User: The target is a SAF domain-containing protein from Nitrospirota.

Target sequence: MRVPWYGLSLVASLGFAASVTLAQQDPALVFAVVTKISKDHKQVTAQVLDGTAVSEATLIPSDAILDNPIWKKLEICHSLKLEAWKQPEGYRIASVRGLDAGMLPMPLQGLAGDCLLRKALEVAPLVD

Starting minibinder sequence: DKEFNQVSRIARKVIKLLKKEGFSGKNLKIEIRKVYNLFKEYFTDLLRERFGKSDKQIKEFWEQLKKDYVN

Predicted starting complex, target first:
Amino acid sequence: MRVPWYGLSLVASLGFAASVTLAQQDPALVFAVVTKISKDHKQVTAQVLDGTAVSEATLIPSDAILDNPIWKKLEICHSLKLEAWKQPEGYRIASVRGLDAGMLPMPLQGLAGDCLLRKALEVAPLVD
Amino acid sequence: DKEFNQVSRIARKVIKLLKKEGFSGKNLKIEIRKVYNLFKEYFTDLLRERFGKSDKQIKEFWEQLKKDYVN
């Protein structure tokens, strides 16, 4: 004879199932060197370090990030400390802070130096 | 040499920028060597073709710049 009380636990779980939400992941700590900025600052390309290796990626601002003074004043070769979510189209930015290039993790420091040098050469032509 | 003074001025501006960005010690020396090599790559053809420098003059140009900024 089987005990019927094992079925009662299924009834009690219906209310909790209706309140289950998808677990949200915390944003990851990401470092970046800006390499391209669109005129409206909505499309930013950077060399990004996300724990393992450096890769080129798009940085995707929210409306709140677009209003952030650091984002508004972005220039090519700026070094950033970000909190972001990796997505198929790039990194969605949760927070942004400026960083001195010498404070970057070593894989990015050389890239930041190269960017700054190239930028300096473009604005300092030889004259007769 | 007018071209040397201009390249030297650009080098000093770049080194000042690197220091402002927090590069120091060994890392700064590494970046300065990169600056020197990139300047050779970027300016050599210009010095020869636009400013008429001979191969000997170009060699002396880069030796002097290296002596001044790259130990």
């Amino acid at each position: 004879m089987r005990v019927p009380w094992y079925g009662l636990s299924l009834v009690a779980s219906l209310g909790f199932a209706a309140s289950v939400t998808l677990a949200q992941q915390d944003p990851a700590l990401v470092f970046a060197v800006v390499t391209k900025i669109s005129k409206d600052h909505k499309q930013v390309t950077a060399q990004v370090l996300d724990g393992t290796a450096v890769s080129e990626a798009t940085l995707i601002p929210s409306d709140a990030i677009l209003d952030n003074p650091i984002w508004k004043k972005l220039e090519i070769c700026h070094s950033l400390k970000l909190e972001a979510w990796k997505q198929p189209e790039g990194y969605r930015i949760a927070s942004v802070r400026g960083l001195d290039a010498g404070m970057l993790p070593m894989p990015l420091q050389g890239l930041a130096g190269d960017c700054l040098l190239r930028k300096a050469l473009e604005v300092a032509p030889l004259v007769d | 040499d007018k071209e040397f003074n201009q390249v030297s001025r650009i080098a000093r501006k770049v080194i000042k920028l690197l220091k402002k960005e927090g590069f120091s010690g060994k890392n700064l020396k590494i970046e300065i060597r990169k600056v020197y090599n990139l300047f050779k790559e970027y300016f050599t053809d210009l010095l020869r073709e636009r400013f008429g420098k001979s191969d000997k003059q170009i060699k002396e140009f880069w030796e002097q710049l290296k002596k001044d900024y790259v130990n």

Model: All structures and binding outcomes discussed here are computational predictions, not measurements.

User: After Phe51Val, does the binder hold the target more or less avidly?

Model: Less avidly, the prediction suggests. Phe51, in the binder's second helix, rests against target loop residues Leu126 and Asp128. With valine there is no reliable bound pose, perhaps because the short side chain cannot reach that loop. The starting design remains the baseline.

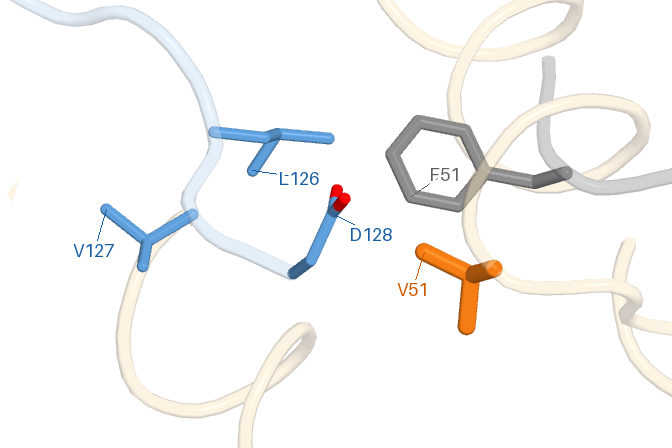
Phe51Val near target Leu126, Val127 and Asp128, with the old side chain gray, the new one orange and target residues blue. Dashes in these pictures mark polar contacts in a single prediction; the discussion ignores those that don't recur across predictions.

User: Were the binder to carry Lys2Phe/Leu38Pro, how would it fare?

Model: Worse than the baseline, by prediction. Lys2 in its first helix hydrogen-bonds to the backbone of target Asp128, while Leu38 in the second covers target Leu117 and Leu121. The variant cannot be placed with confidence. Proline may disrupt the helix, but this step does not separate the substitutions.

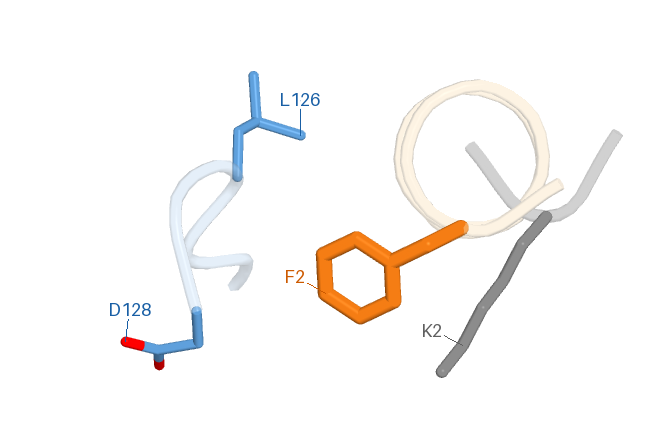
Lys2Phe beside target Leu126 and Asp128.

User: Does Phe23Leu compromise recognition of the target?

Model: Yes, predicted recognition suffers. Phe23 sits in the loop between the binder's helices and leans on target Ala101 and Gln109. Leucine yields no dependable complex, which suggests that a smaller hydrophobic group cannot stand in for the ring.

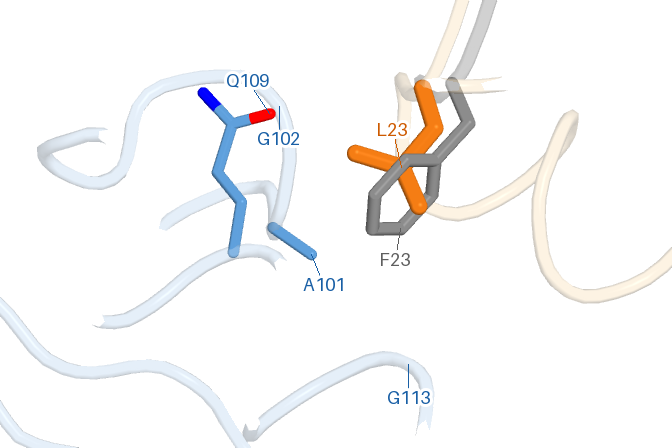
Phe23Leu with target Ala101, Gly102, Gln109 and Gly113.

User: Would you keep the Val7Thr/Leu46Met variant or drop it?

Model: Drop it; modelled binding weakens. Binder Val7 and Leu46, one from each helix, both touch target Leu126. Threonine adds polarity beside this leucine and methionine adds flexibility. Either could be costly, but the variant's pose is too uncertain to tell.

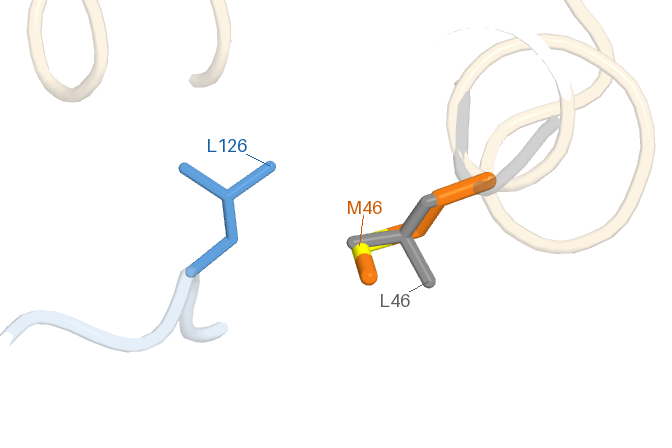
Leu46Met near target Leu126, with the variant laid onto the earlier design's pose.

User: Claim: Ile10Met makes a better binder than the baseline. Agree or disagree?

Model: Disagree; the two are predicted to be about equal. Isoleucine and methionine both reach target Ala124 from the binder's first helix, so either hydrophobic shape seems adequate. Ile10 stays.

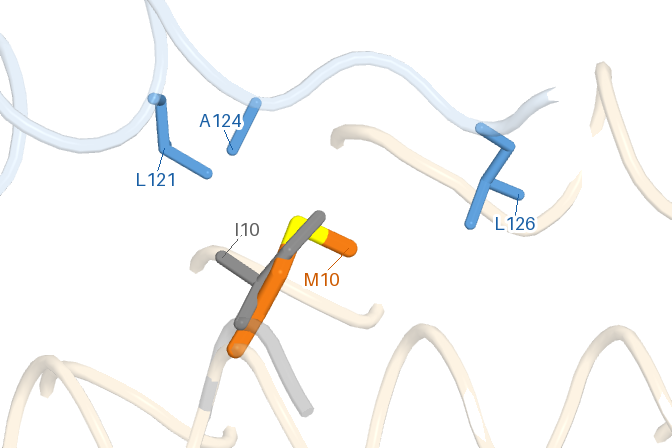
Ile10Met with target Leu121, Ala124 and Leu126.

User: Does Phe43Tyr favour binding or disfavour it?

Model: It favours binding in the model. The ring, on the binder's second helix, still lies against target Leu121 and Leu126, and tyrosine adds a hydrogen bond to the backbone of target Ala124. Gaining a polar anchor while preserving the packing plausibly explains the benefit. Binder Asn27 also picks up a hydrogen bond to target Gln109. This variant becomes the baseline.

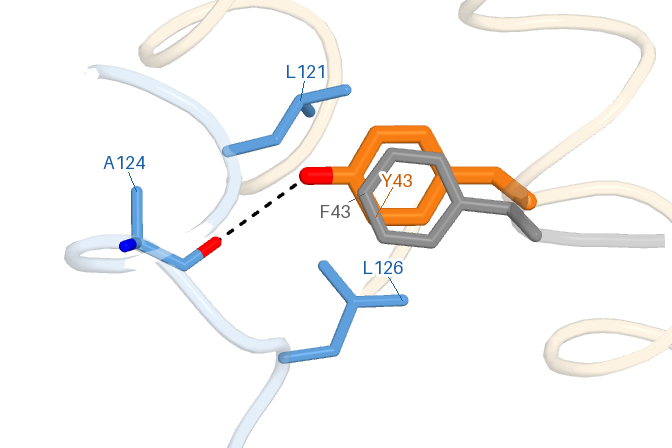
Phe43Tyr among target Leu121, Ala124 and Leu126.

User: After Tyr42Lys, is binding more or less avid?

Model: Apparently neither; computed binding looks unchanged. Lysine preserves this second-helix position's contact with target Leu121, presumably through its hydrocarbon stem. A salt bridge appears between binder Arg50 and target Asp128 without a clear net benefit, and the baseline keeps Tyr42 at this step.

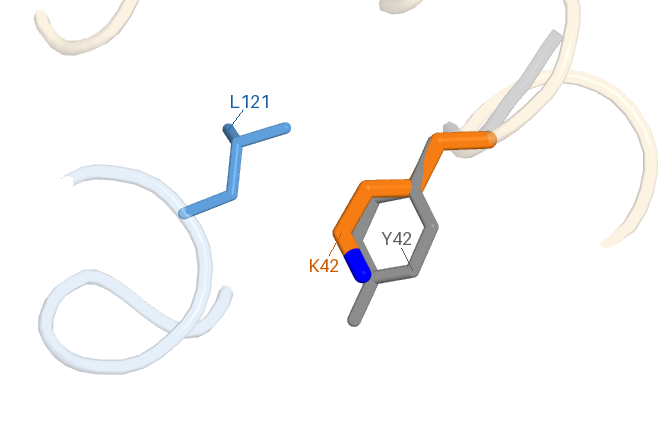
Tyr42Lys next to target Leu121.

User: If the binder carried Val35Leu, how would it compare with the baseline?

Model: It is expected to bind far better. Both side chains meet target Leu117 from the second helix, but leucine reaches farther and may fill the space more snugly; it also suits a helix better than valine. Binder Val14 now touches target Ala120, and binder Lys34 touches target Leu117, consistent with a closer fit along the target helix. Leu35 joins Tyr43 in the baseline.

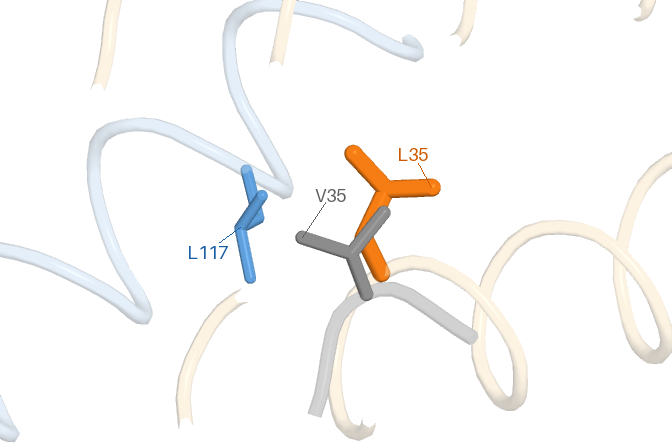
Val35Leu beside target Leu117.

User: Is target recognition compromised by Leu38Phe?

Model: Yes, severely, according to the prediction. Phenylalanine contacts target Leu117 as leucine does, but binder Lys34, one helical turn away, loses its own contact with that residue. The rigid ring may fit this patch poorly, although the contacts alone hardly explain so large a drop. Leu38 stays.

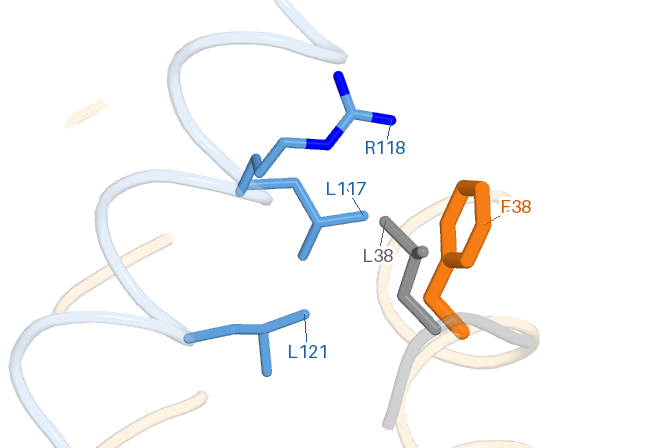
Leu38Phe with target Leu117, Arg118 and Leu121.

User: Is Phe51Tyr one to keep or to drop?

Model: Either way; predicted binding hardly shifts. In the current baseline, binder Phe51 spans target Leu126, Val127 and Asp128. Tyrosine packs against only Leu126 but also hydrogen-bonds to its backbone, possibly an even trade. Set beside the valine result, this suggests that a large ring is what counts here. The baseline retains Phe51.

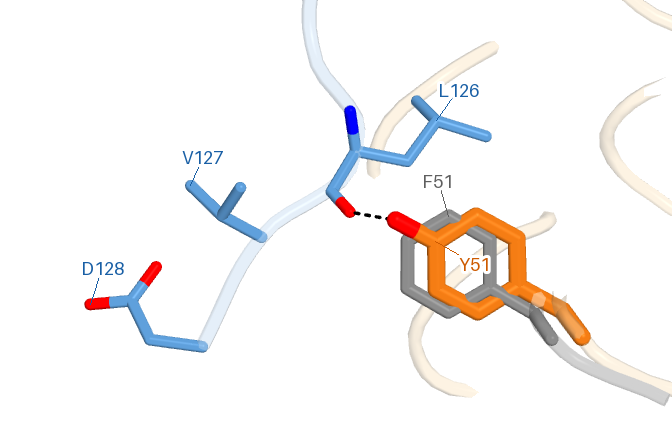
Phe51Tyr alongside target Leu126, Val127 and Asp128.

User: Suppose I claim that Leu47Phe beats the baseline. Do you agree?

Model: I disagree; modelled binding is about the same. Either residue reaches target Leu126 from the second helix. Elsewhere, binder Leu38 gains contact with target Arg118, while binder Val14 and Leu46 part from target Ala120 and Leu126, respectively. The ring seems merely to redistribute the packing, and it is not carried forward.

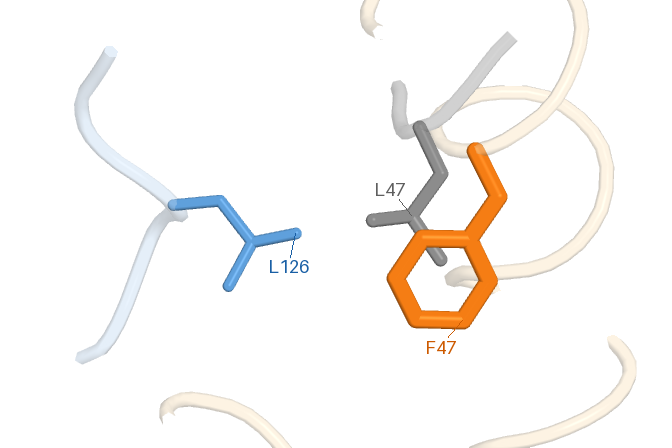
Leu47Phe near target Leu126.

User: Is binding favoured or disfavoured by Phe23Glu?

Model: Strongly disfavoured, the model indicates. The binder loop gives up the ring that sits against target Ala101 and Gln109, and no trustworthy bound arrangement emerges. Leucine already falls short here, and glutamate probably adds the cost of putting a charge at a packing site. Phe23 remains.

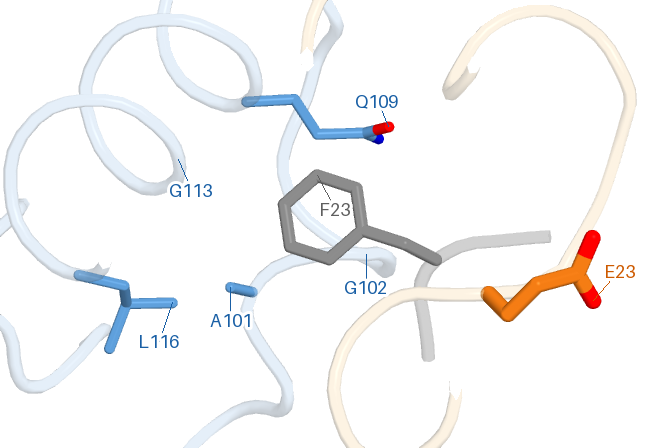
Phe23Glu laid onto the earlier design's pose, with target Ala101, Gly102, Gln109, Gly113 and Leu116.

User: With Tyr42Lys made on the present baseline, does the binder bind more or less avidly?

Model: More avidly, going by the prediction. Lysine maintains tyrosine's contact with target Leu121 and now also hydrogen-bonds to its backbone. Binder Leu35 gains contact with that leucine as binder Tyr43 loses it, and binder Glu31 meets target Gly113. Only Val35Leu distinguishes this background from the one where the substitution is neutral, so Leu35 may seat the helix where lysine can make the bond. Lys42 enters the baseline.

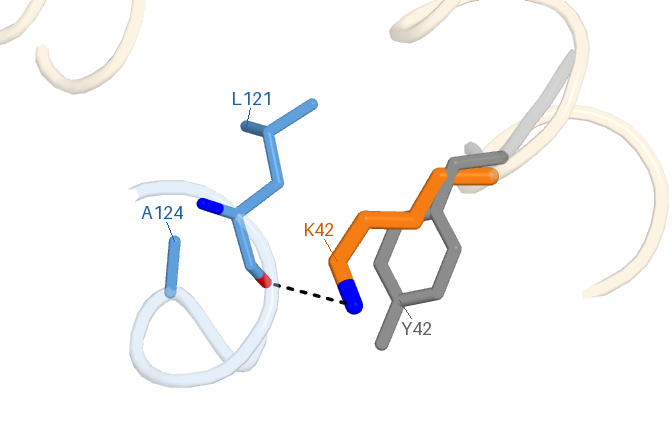
Tyr42Lys with target Leu121 and Ala124.

User: How would a binder bearing Glu31Gln fare against the target?

Model: Likely worse than the baseline, as computed. Glu31, in the binder's second helix, touches target Gly113 and lies near the like charge of target Asp114. Glutamine removes that repulsion but only grazes the surface. Binder Phe23 also loses contact with target Gln109, and binder Lys34 loses its hydrogen bond to the backbone of target Gly110. Glutamate may help position Lys34, and it is retained.

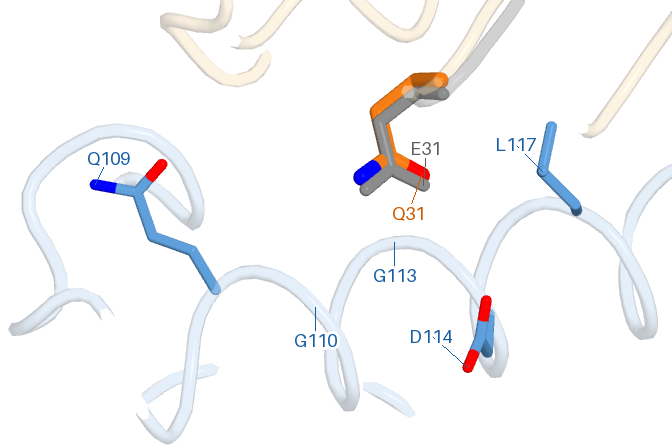
Glu31Gln facing target Gln109, Gly110, Gly113, Asp114 and Leu117.

User: Does Lys34Phe impair recognition of the target?

Model: Yes, predicted binding falls sharply. Binder Lys34 forms a salt bridge with target Asp114, hydrogen-bonds to the backbone of target Gly110, and lies along target Asp114 and Leu117. Phenylalanine keeps the packing and adds target Arg118, but can make neither polar bond. New contacts from binder Phe23 to target Gly113 and binder Leu38 to target Arg118 apparently cannot compensate. Lys34 stays.

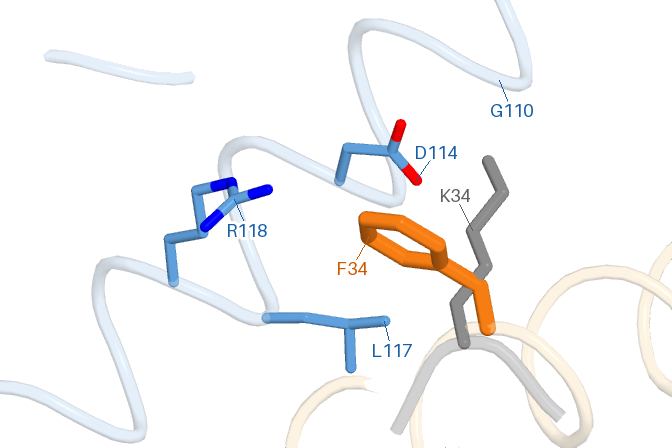
Lys34Phe among target Gly110, Asp114, Leu117 and Arg118.

User: Would you keep or drop Lys2Arg/Leu38Trp?

Model: Drop it; binding is expected to suffer. Binder Lys2 has no consistent partner in this baseline, and arginine only brushes target Asp128. Tryptophan holds on to target Leu121 but gives up Leu117. Binder Leu18 loses target Leu117 too, and binder Lys42 loses its backbone hydrogen bond, though binder Glu21 is no longer near the like charge of target Asp100. Trouble with a ring at position 38 would match Leu38Phe, but this step cannot assign the blame.

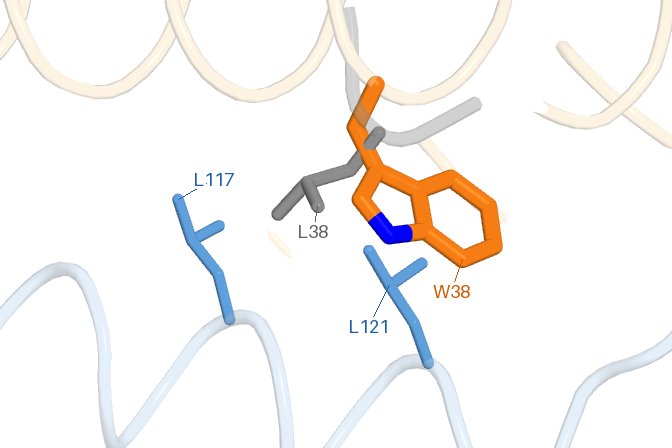
Leu38Trp beside target Leu117 and Leu121.

User: Claim: the Glu21Lys variant outperforms the baseline. Agree or disagree?

Model: Disagree; computed binding is about level. Lysine at this first-helix position removes the like-charge pairing with target Asp100. Both residues, however, contact target Leu116 and make backbone-to-backbone hydrogen bonds with target Ala101 and Gly102. Those bonds need no particular side chain, which may be why reversing the charge matters little. Glu21 is kept.

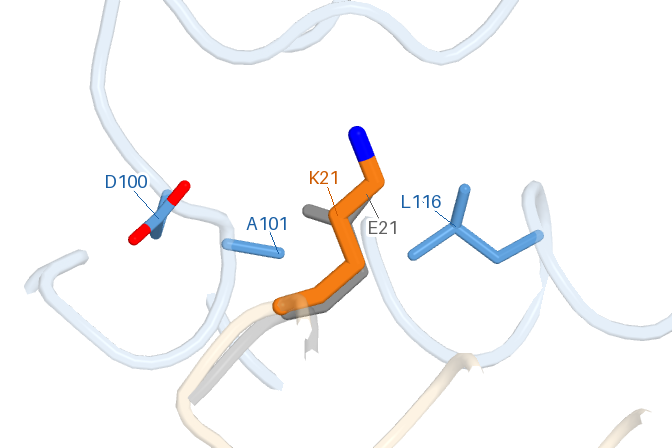
Glu21Lys near target Asp100, Ala101 and Leu116.

User: Does Phe39Met/Leu46Ile work for binding or against it?

Model: For it, in the prediction. Both sites lie on the binder's second helix. Methionine takes over phenylalanine's contact with target Leu121, while isoleucine only skims target Leu126, which leucine packs against. A flexible methionine might settle more easily around target Leu121, but the contacts show no clear cause, and neither substitution is tested alone. Both pass into the baseline.

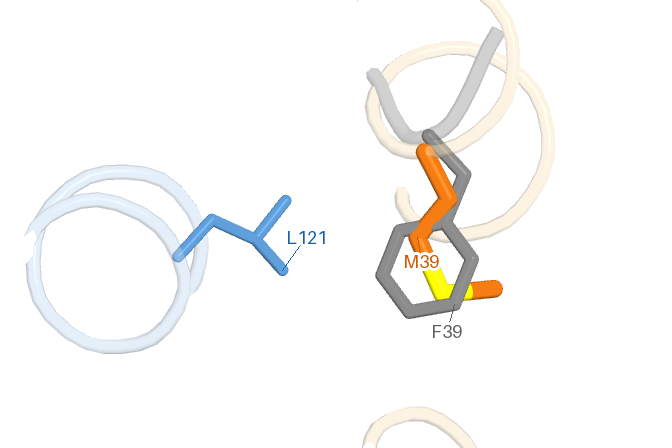
Phe39Met next to target Leu121.

User: After Val7Ile, is the target bound more or less avidly?

Model: Neither, it seems; modelled binding holds steady. Valine and isoleucine both meet target Leu126 from the first helix, and the extra carbon brings no new partner. The baseline keeps Val7.

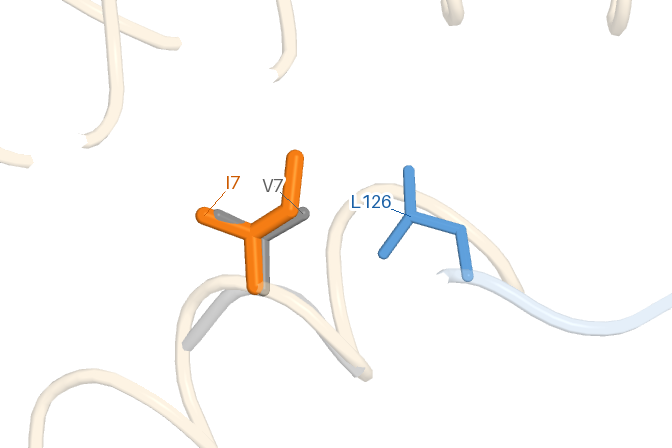
Val7Ile beside target Leu126.

User: Which design comes out best overall?

Model: The one carrying Val35Leu/Phe39Met/Tyr42Lys/Phe43Tyr/Leu46Ile. It is predicted to bind far better than the starting design, and its interface is modelled with confidence.

Its sequence: DKEFNQVSRIARKVIKLLKKEGFSGKNLKIEIRKLYNLMKEKYTDILRERFGKSDKQIKEFWEQLKKDYVN

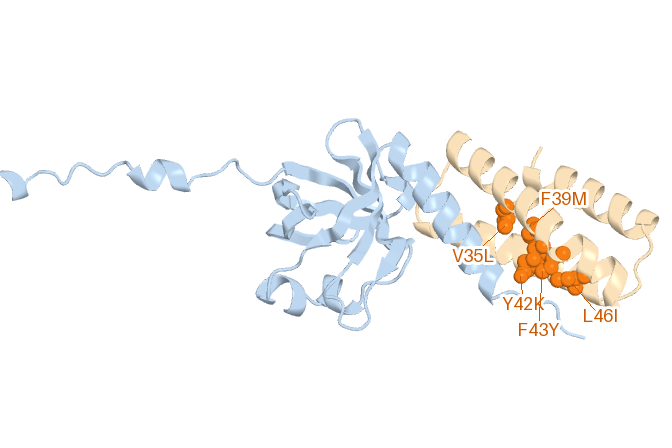
The whole final complex, with the target pale blue, the binder pale orange and side chains that differ from the start as orange spheres.

User: What does this target want from a binder?

Model: The predictions favour nonaromatic hydrophobic side chains against target Leu117 and Leu121: leucine at binder positions 35 and 38, and methionine at 39, though that is supported only together with Ile46. Around target Leu126, they favour an aromatic ring at binder position 51, with hydrophobic Val7 and Leu47 sharing the contact. At the other end of the site, they prefer binder Phe23 against target Ala101 and Gln109.

The favoured polar groups have specific partners, often in the target's backbone. Binder Lys34 engages target Asp114 and Gly110, binder Tyr43 bonds to target Ala124, and binder Lys42, with Leu35 present, bonds to target Leu121. Binder position 21 anchors through its own backbone and accepts either charge, while positions 7, 10 and 47 tolerate the hydrophobic alternatives tried singly.

On the binder, the predictions argue against removing the rings at 23 and 51, putting a ring at 38, trading Lys34's polar bonds for more packing, or neutralising Glu31 merely because it sits near a like charge.